# Side-chain requirements of a minibinder against Hfq

Target, the bacterial RNA-binding protein Hfq: MKSINLQDTFLNQLRKNSVFVTVFLLNGFQLKGTVKSYDNFTVLLLDAENKQHLIYKHAISTFVPAKQIEFLETEV

Starting minibinder, 89 residues: SNLSPYKGQKLTLHFFKLDGKDAFIFGSKKLGIFNVYVTDDDGKDWEIATIKVDGDNITLTFEDDADDKYKKRKDEIIKRFKEFLAIIN

Structure prediction before any mutation:
């Protein structure tokens, strides 16, 4: 089985296309917004009130995008 | 890995731990198809299993070349998948 950078591809598609997402946190809270940036450890989410939330990936349970994501990106 | 079934789909990503390794489930509720990945220390994602959902039926099939240590963890992976389904309804 060949390895891939699926997590990066997914997050980059959310960022590039400003896809609205619901981020479920491990503590039971949820945040909604768009991905403005990310790295290996964090995701920066911009909510509908233009507030920024820096979220550690270790605190994230699930990303649920609001709409279709184009998965065949140029980074493959 | 084969990602072509997911083209044009609304996709979800669920993080969990499997034997101390970072893992995640990625897929489409609409299609009822999900893949299980383990992330290595270099940040590369390795597909270890496919989960298919047909109504109440959940079927997990391991990749032939998945590490045997993960193949022994079928029940735990299914448990984590059910937690994920509860989140996304």
């Amino acid at each position: 089985m060949k390895s891939i950078n699926l997590q990066d591809t997914f997050l980059n598609q959310l960022r590039k296309n400003s896809v609205f997402v619901t981020v479920f946190l491990l503590n039971g809270f949820q945040l909604k917004g768009t991905v403005k940036s990310y790295d290996n450890f964090t995701v920066l989410l911009l909510d509908a009130e233009n507030k920024q939330h820096l979220i550690y990936k270790h605190a994230i349970s699930t990303f649920v995008p609001a709409k279709q994501i184009e998965f065949l990106e140029t980074e493959v | 890995s084969n990602l072509s079934p997911y083209k044009g789909q609304k996709l979800t990503l669920h993080f969990f731990k499997l034997d101390g390794k970072d893992a995640f489930i990625f897929g489409s509720k609409k299609l009822g198809i999900f893949n299980v990945y383990v992330t290595d220390d270099d940040g590369k994602d390795w597909e270890i299993a496919t989960i298919k959902v047909d109504g109440d039926n959940i079927t997990l099939t391991f990749e032939d070349d998945a590490d045997d240590k993960y193949k022994k963890r079928k029940d735990e992976i299914i448990k984590r998948f059910k937690e994920f389904l509860a989140i996304i309804n």

The site on Hfq comprised the N-terminal residues M1 to N5, a helix bearing L6, Q7 and F10, and the strand from S61 to P65 with its flanking loops. In the starting design, the binder's first strand paired with this target strand, while its fourth strand met the target's N-terminus.

All structures were predicted, and every statement about binding derived from computed assessment of their interfaces, not from measurement. Each variant was built on the best design so far, termed the incumbent, and compared with it. All mutations were in the binder.

## 1. L13M

L13M was predicted to be tolerated, with no clear gain, and the starting design remained the incumbent. In the first strand, leucine had rested against target F10 and F63. The longer, unbranched methionine kept the backbone hydrogen bond to target F63 but packed against target Q7 and F10. Binder Q9 also lost its backbone bond to target I69, so gains and losses may have cancelled.

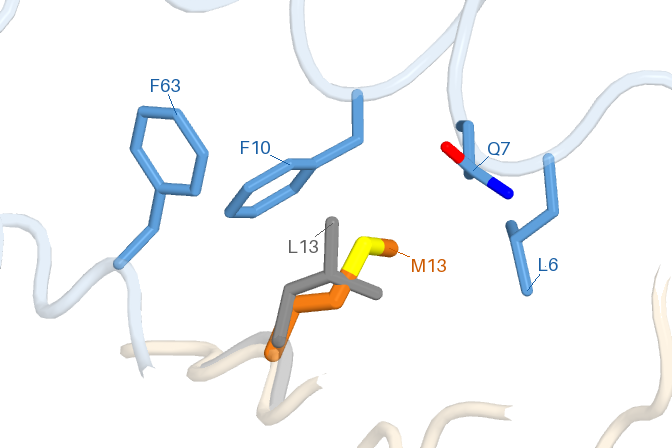
L13M, with the old side chain in gray, the new one in orange, and target L6, Q7, F10 and F63 in blue. Only one of the repeated predictions is pictured each time, with dashes for its possible hydrogen bonds; the description keeps to bonds found in a majority of the models.

## 2. S4N

The loop mutation S4N was predicted to impair binding and was discarded. The serine had made no consistent contact with Hfq, yet the variant could not be placed reliably on the target. The contacts did not explain this result.

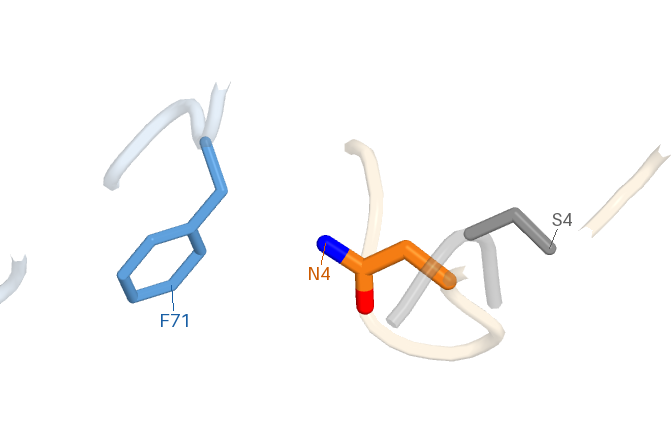
S4N, shown with target F71.

## 3. F84Y

F84Y left predicted binding essentially unchanged and was not retained. Both aromatic rings, projecting from the binder's helix, lay against target T62, and the added hydroxyl found no hydrogen-bond partner on Hfq. Elsewhere, the backbone bond between binder Q9 and target I69 disappeared.

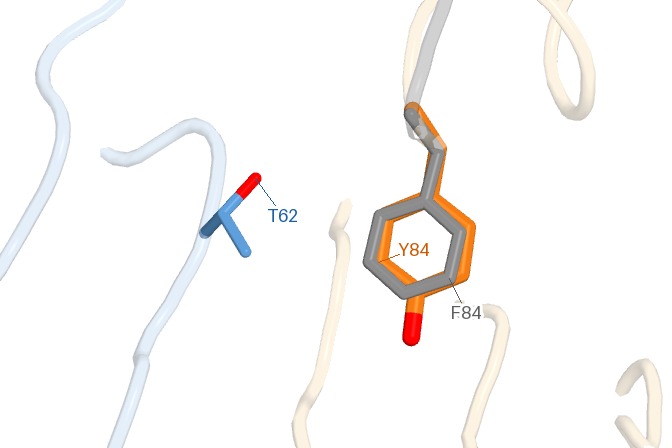
F84Y, shown with target T62.

## 4. S1K

S1K was predicted to be neutral, and the incumbent stood. The terminal serine had only grazed target M1 and I4, and lysine made similarly slight contact with target K2. Neither appeared engaged enough to matter.

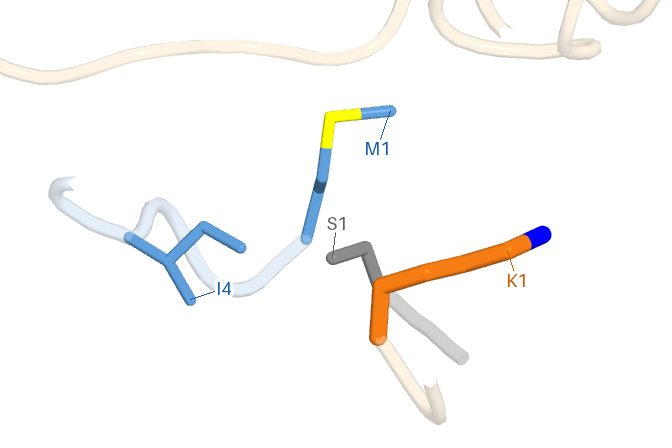
S1K, with target M1 and I4.

## 5. K7W and D45E

The variant combining K7W and D45E was predicted to bind more weakly and was rejected. It yielded no dependable model of the complex. Binder K7, in a loop, had merely brushed target E70. Binder D45, in the fourth strand, had paired its backbone with target I4 and hydrogen-bonded to the backbone of target L6 and Q7.

Aspartate is well suited to capping the exposed amides at the start of a helix, and the extra methylene of glutamate could have spoiled that geometry. The bulky tryptophan could also have contributed, since the mutations were not separated.

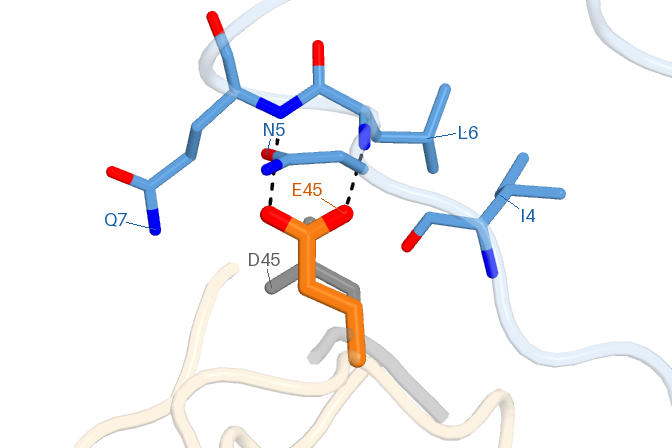
D45E, with target I4, N5, L6 and Q7.

## 6. F15L

F15L was predicted to improve binding greatly, and this variant became the incumbent. In the first strand, phenylalanine had contacted target Q7, I60 and F63. Leucine preserved the packing against target I60 and F63 and the backbone bond to target S61, but no longer reached Q7. Binder H14 also lost its hydrogen bond to the side chain of target S61.

No new contact accounted for the gain. One possibility was that a smaller aliphatic group fitted more comfortably than a rigid ring between the target's helix and strand.

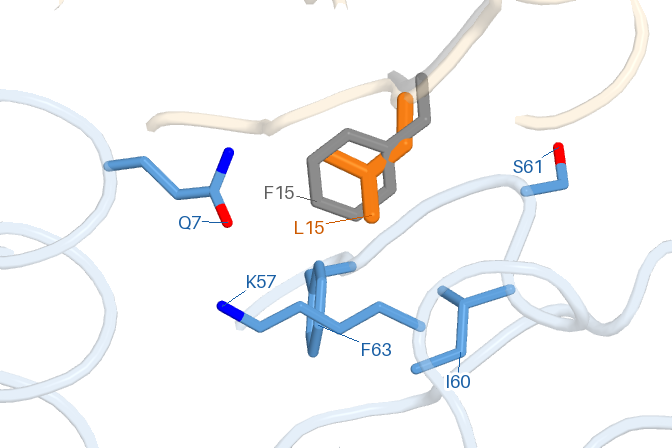
F15L, with target Q7, K57, I60, S61 and F63.

## 7. L11F and F24G

Together, L11F and F24G were predicted to be severely damaging, and neither was kept. Binder L11, in a loop, had lain against target F71, while binder F24, in the second strand, had covered target L6 and Q7. No convincing binding mode remained. Glycine removed a hydrophobic surface and generally destabilizes strands, and phenylalanine may have crowded the loop, but their shares in the loss were unresolved.

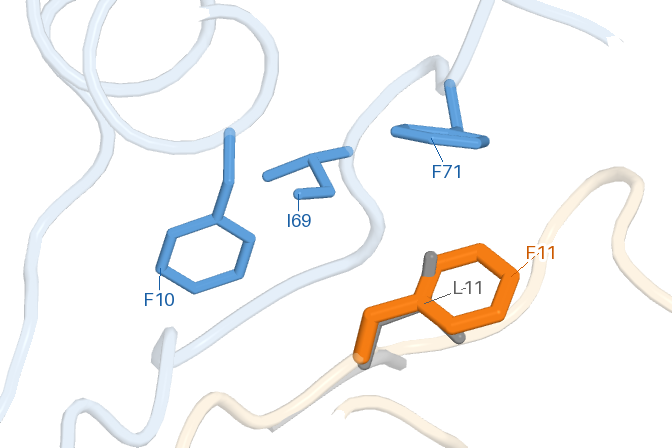
L11F, with target F10, I69 and F71.

## 8. L13A

With L13A, the binder was predicted to bind far more weakly, so the incumbent was unchanged. Leucine had bridged target F10 and F63, whereas the alanine variant had no well-defined position on Hfq. Given that methionine had been tolerated, a methyl group was probably too small to fill the space between these aromatic rings.

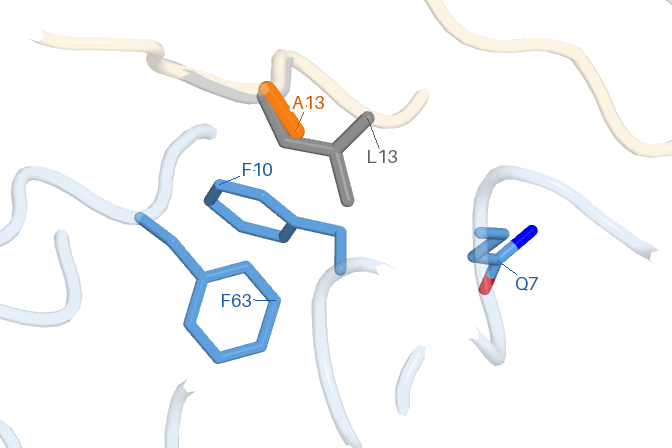
L13A, with target Q7, F10 and F63.

## 9. L15I

L15I was predicted to impair binding sharply, and leucine was retained. Isoleucine kept the backbone bond to target S61 and the contact with target F63 but lost target I60. The return of the hydrogen bond from binder H14 to the target S61 side chain did not compensate. Because the two residues are isomers, shape was the likely cause: branching at the β-carbon may have put bulk too near the backbone and too far from target I60.

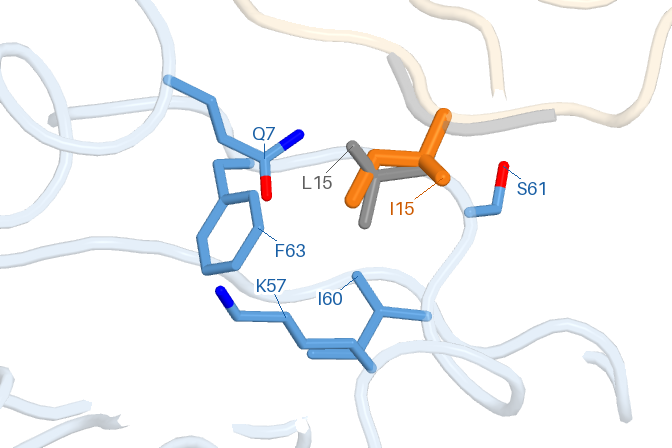
L15I, with target Q7, K57, I60, S61 and F63.

## 10. F24R

F24R was predicted to be highly damaging and was set aside. The binder's ring had packed against target L6 and Q7, and with arginine the complex could no longer be modelled with confidence. A flexible, charged side chain was presumably a poor partner for the target leucine. This single mutation also made it plausible that F24G had contributed to the loss in variant 7.

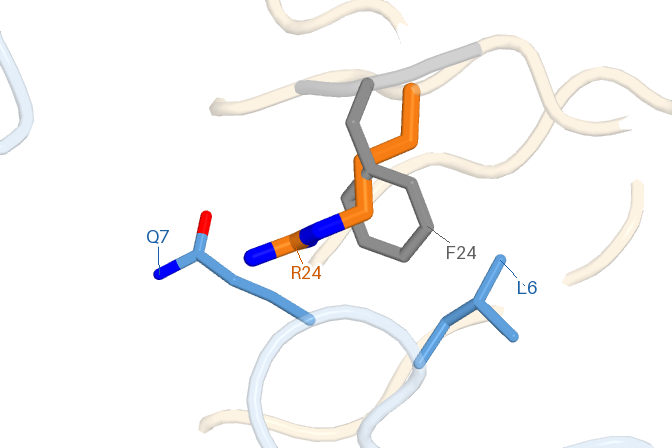
F24R, with target L6 and Q7.

## 11. D45I and D65M

Much weaker binding was predicted for D45I combined with D65M, and the pair was dropped. Binder D45 had engaged target I4 and the backbone of target L6 and Q7. Binder D65, in a loop, had touched target M1 and hydrogen-bonded to its backbone. The variant gave no reliable bound arrangement, perhaps because nonpolar side chains could not replace the carboxylates as acceptors, although neither mutation was examined alone.

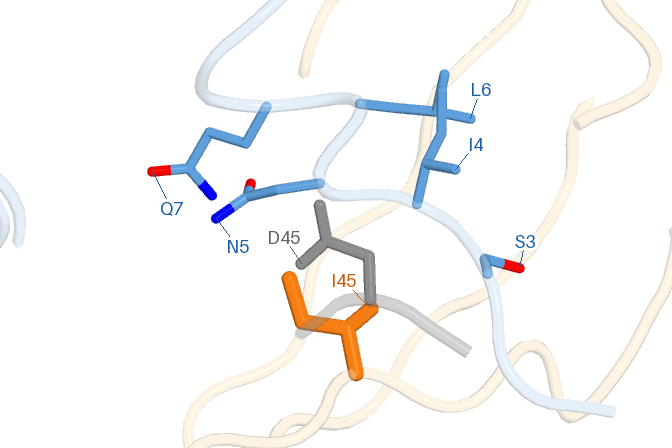
D45I, with target S3, I4, N5, L6 and Q7.

## 12. L13M with L15 in place

L13M, now made in the F15L background, was predicted to be advantageous and was carried forward. As in variant 1, methionine exchanged packing against target F63 for contact with target Q7, keeping target F10 and the backbone bond to F63.

The different outcome suggested coupling between binder positions 13 and 15, which lay on the same face of the strand. Removal of the F15 ring from target Q7 may have left room that methionine could use.

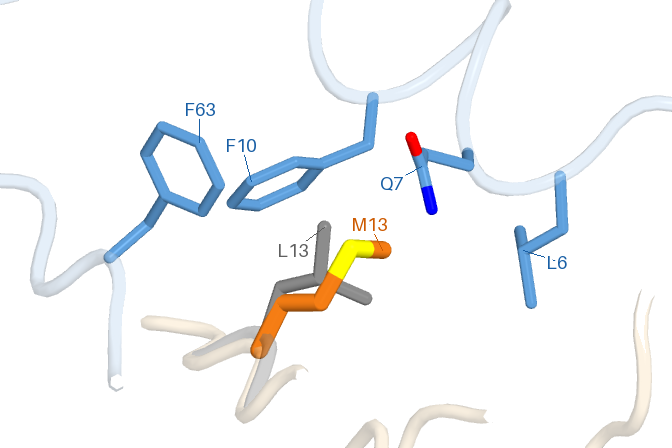
L13M, with target L6, Q7, F10 and F63.

## 13. Y6L and F26L

The variant carrying Y6L and F26L was predicted to bind more tightly and replaced the incumbent. Binder position 6, in a loop, made no persistent target contact with either side chain. In the second strand, L26 met target L6, F10 and F71, just as phenylalanine had. Binder K10 gained contact with target K67, while binder Y37 lost target I4. Leucine may have fitted the hydrophobic cluster more easily, but the gain could not be assigned to either mutation.

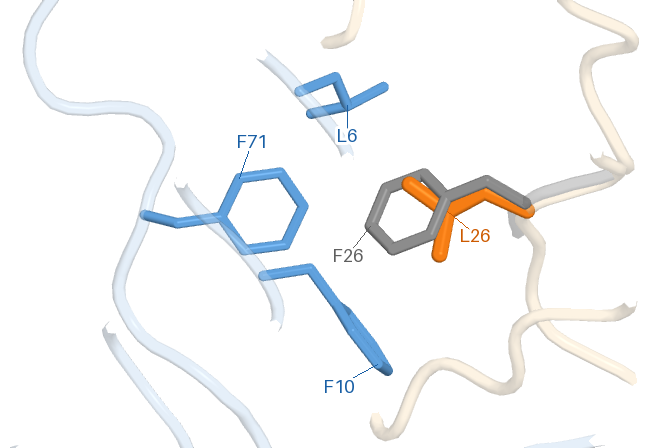
F26L, with target L6, F10 and F71.

## 14. L11W and D45I

L11W with D45I was predicted to impair binding severely, and the incumbent was kept. No credible complex emerged. Tryptophan may have been too large for the place binder L11 had occupied against target F71, and isoleucine could not reproduce the hydrogen bonds from binder D45 to the backbone of target L6 and Q7. Either change, or both, could have been responsible.

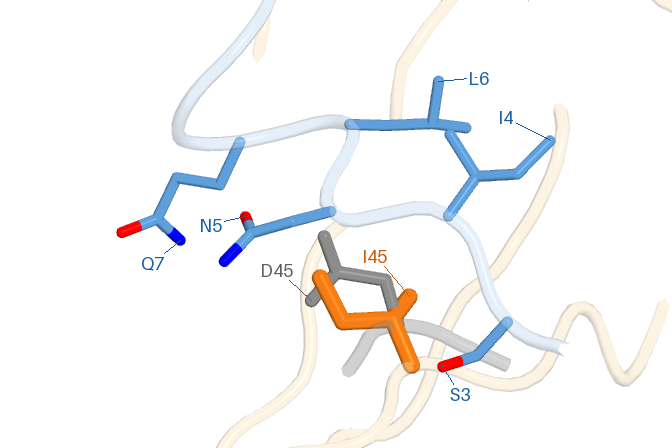
D45I, shown with target residues S3 through Q7.

## 15. K44E

The charge reversal K44E was predicted to be damaging and was not adopted. In the fourth strand, lysine had lain against target S3, whereas glutamate contacted target K2. Despite the opposite charges, no salt bridge appeared. An added acid beside binder D45 may have unsettled the fit of the target's N-terminus, though the contacts gave no firm explanation.

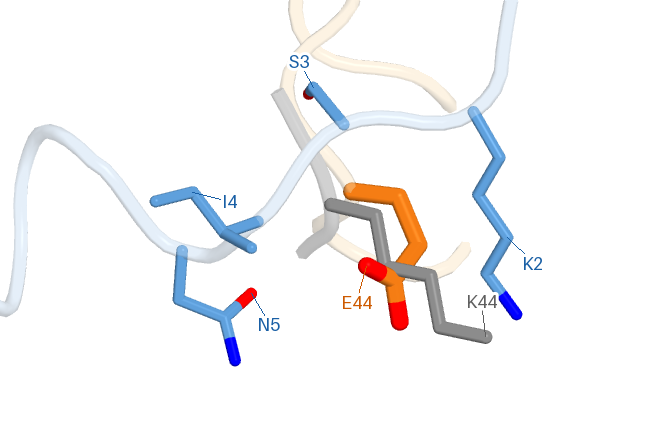
K44E, with target K2, S3, I4 and N5.

## 16. K17R

K17R was predicted to be tolerated without benefit, so the incumbent stayed. The first-strand lysine had lacked a stable target contact. Arginine just reached target H58, and binder D22 gained a hydrogen bond to the same histidine. Such peripheral polar contacts compete with water, which may explain their small effect.

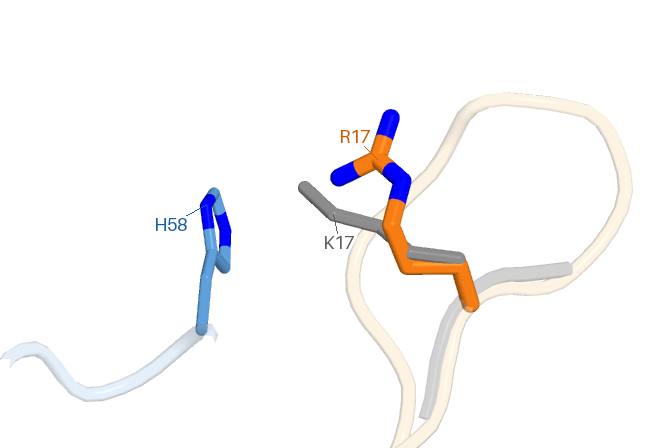
K17R, shown with target H58.

## The resulting design

The best design was variant 13, which carried Y6L, L13M, F15L and F26L. Its interface was modelled with confidence, and it was predicted to bind far more tightly than the starting design.

Final sequence: SNLSPLKGQKLTMHLFKLDGKDAFILGSKKLGIFNVYVTDDDGKDWEIATIKVDGDNITLTFEDDADDKYKKRKDEIIKRFKEFLAIIN

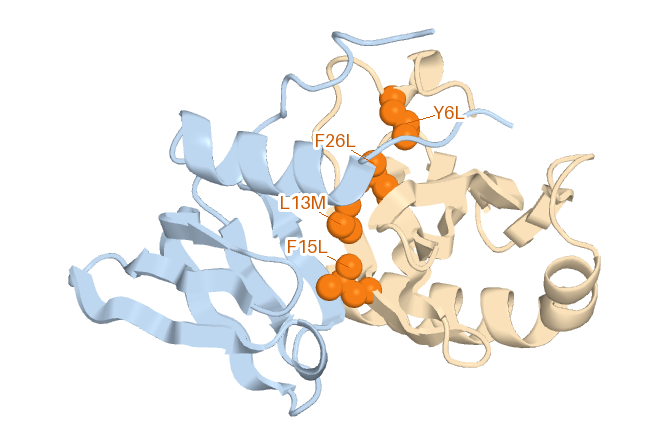
The final complex, with Hfq in pale blue, the binder in pale orange, and side chains differing from the start as orange spheres.

## What the predictions favored against Hfq

The predictions favored a binder strand paired with target S61 and F63, with hydrophobic side chains of closely matched shape. At binder position 15, leucine, contacting target I60 and F63, was much preferred to phenylalanine or isoleucine. Position 13 needed a substantial nonpolar side chain against target F10, and methionine surpassed leucine only once L15 was present.

Against the target helix, phenylalanine was favored at binder position 24. Leucine served at position 26, although its benefit was seen only alongside Y6L. Binder L11, against target F71, and binder D45 and D65, bonded to the target's N-terminal backbone, seemed best preserved, with the caveat that all were altered only in double mutants. Lysine was preferred to glutamate at binder position 44, and serine to asparagine at position 4.

Mutations at binder positions 1, 17 and 84 offered no predicted gain. The changes most clearly to avoid lay in the hydrophobic center of the interface: truncation at position 13, β-branched isoleucine at position 15, and charged arginine in place of the ring at position 24.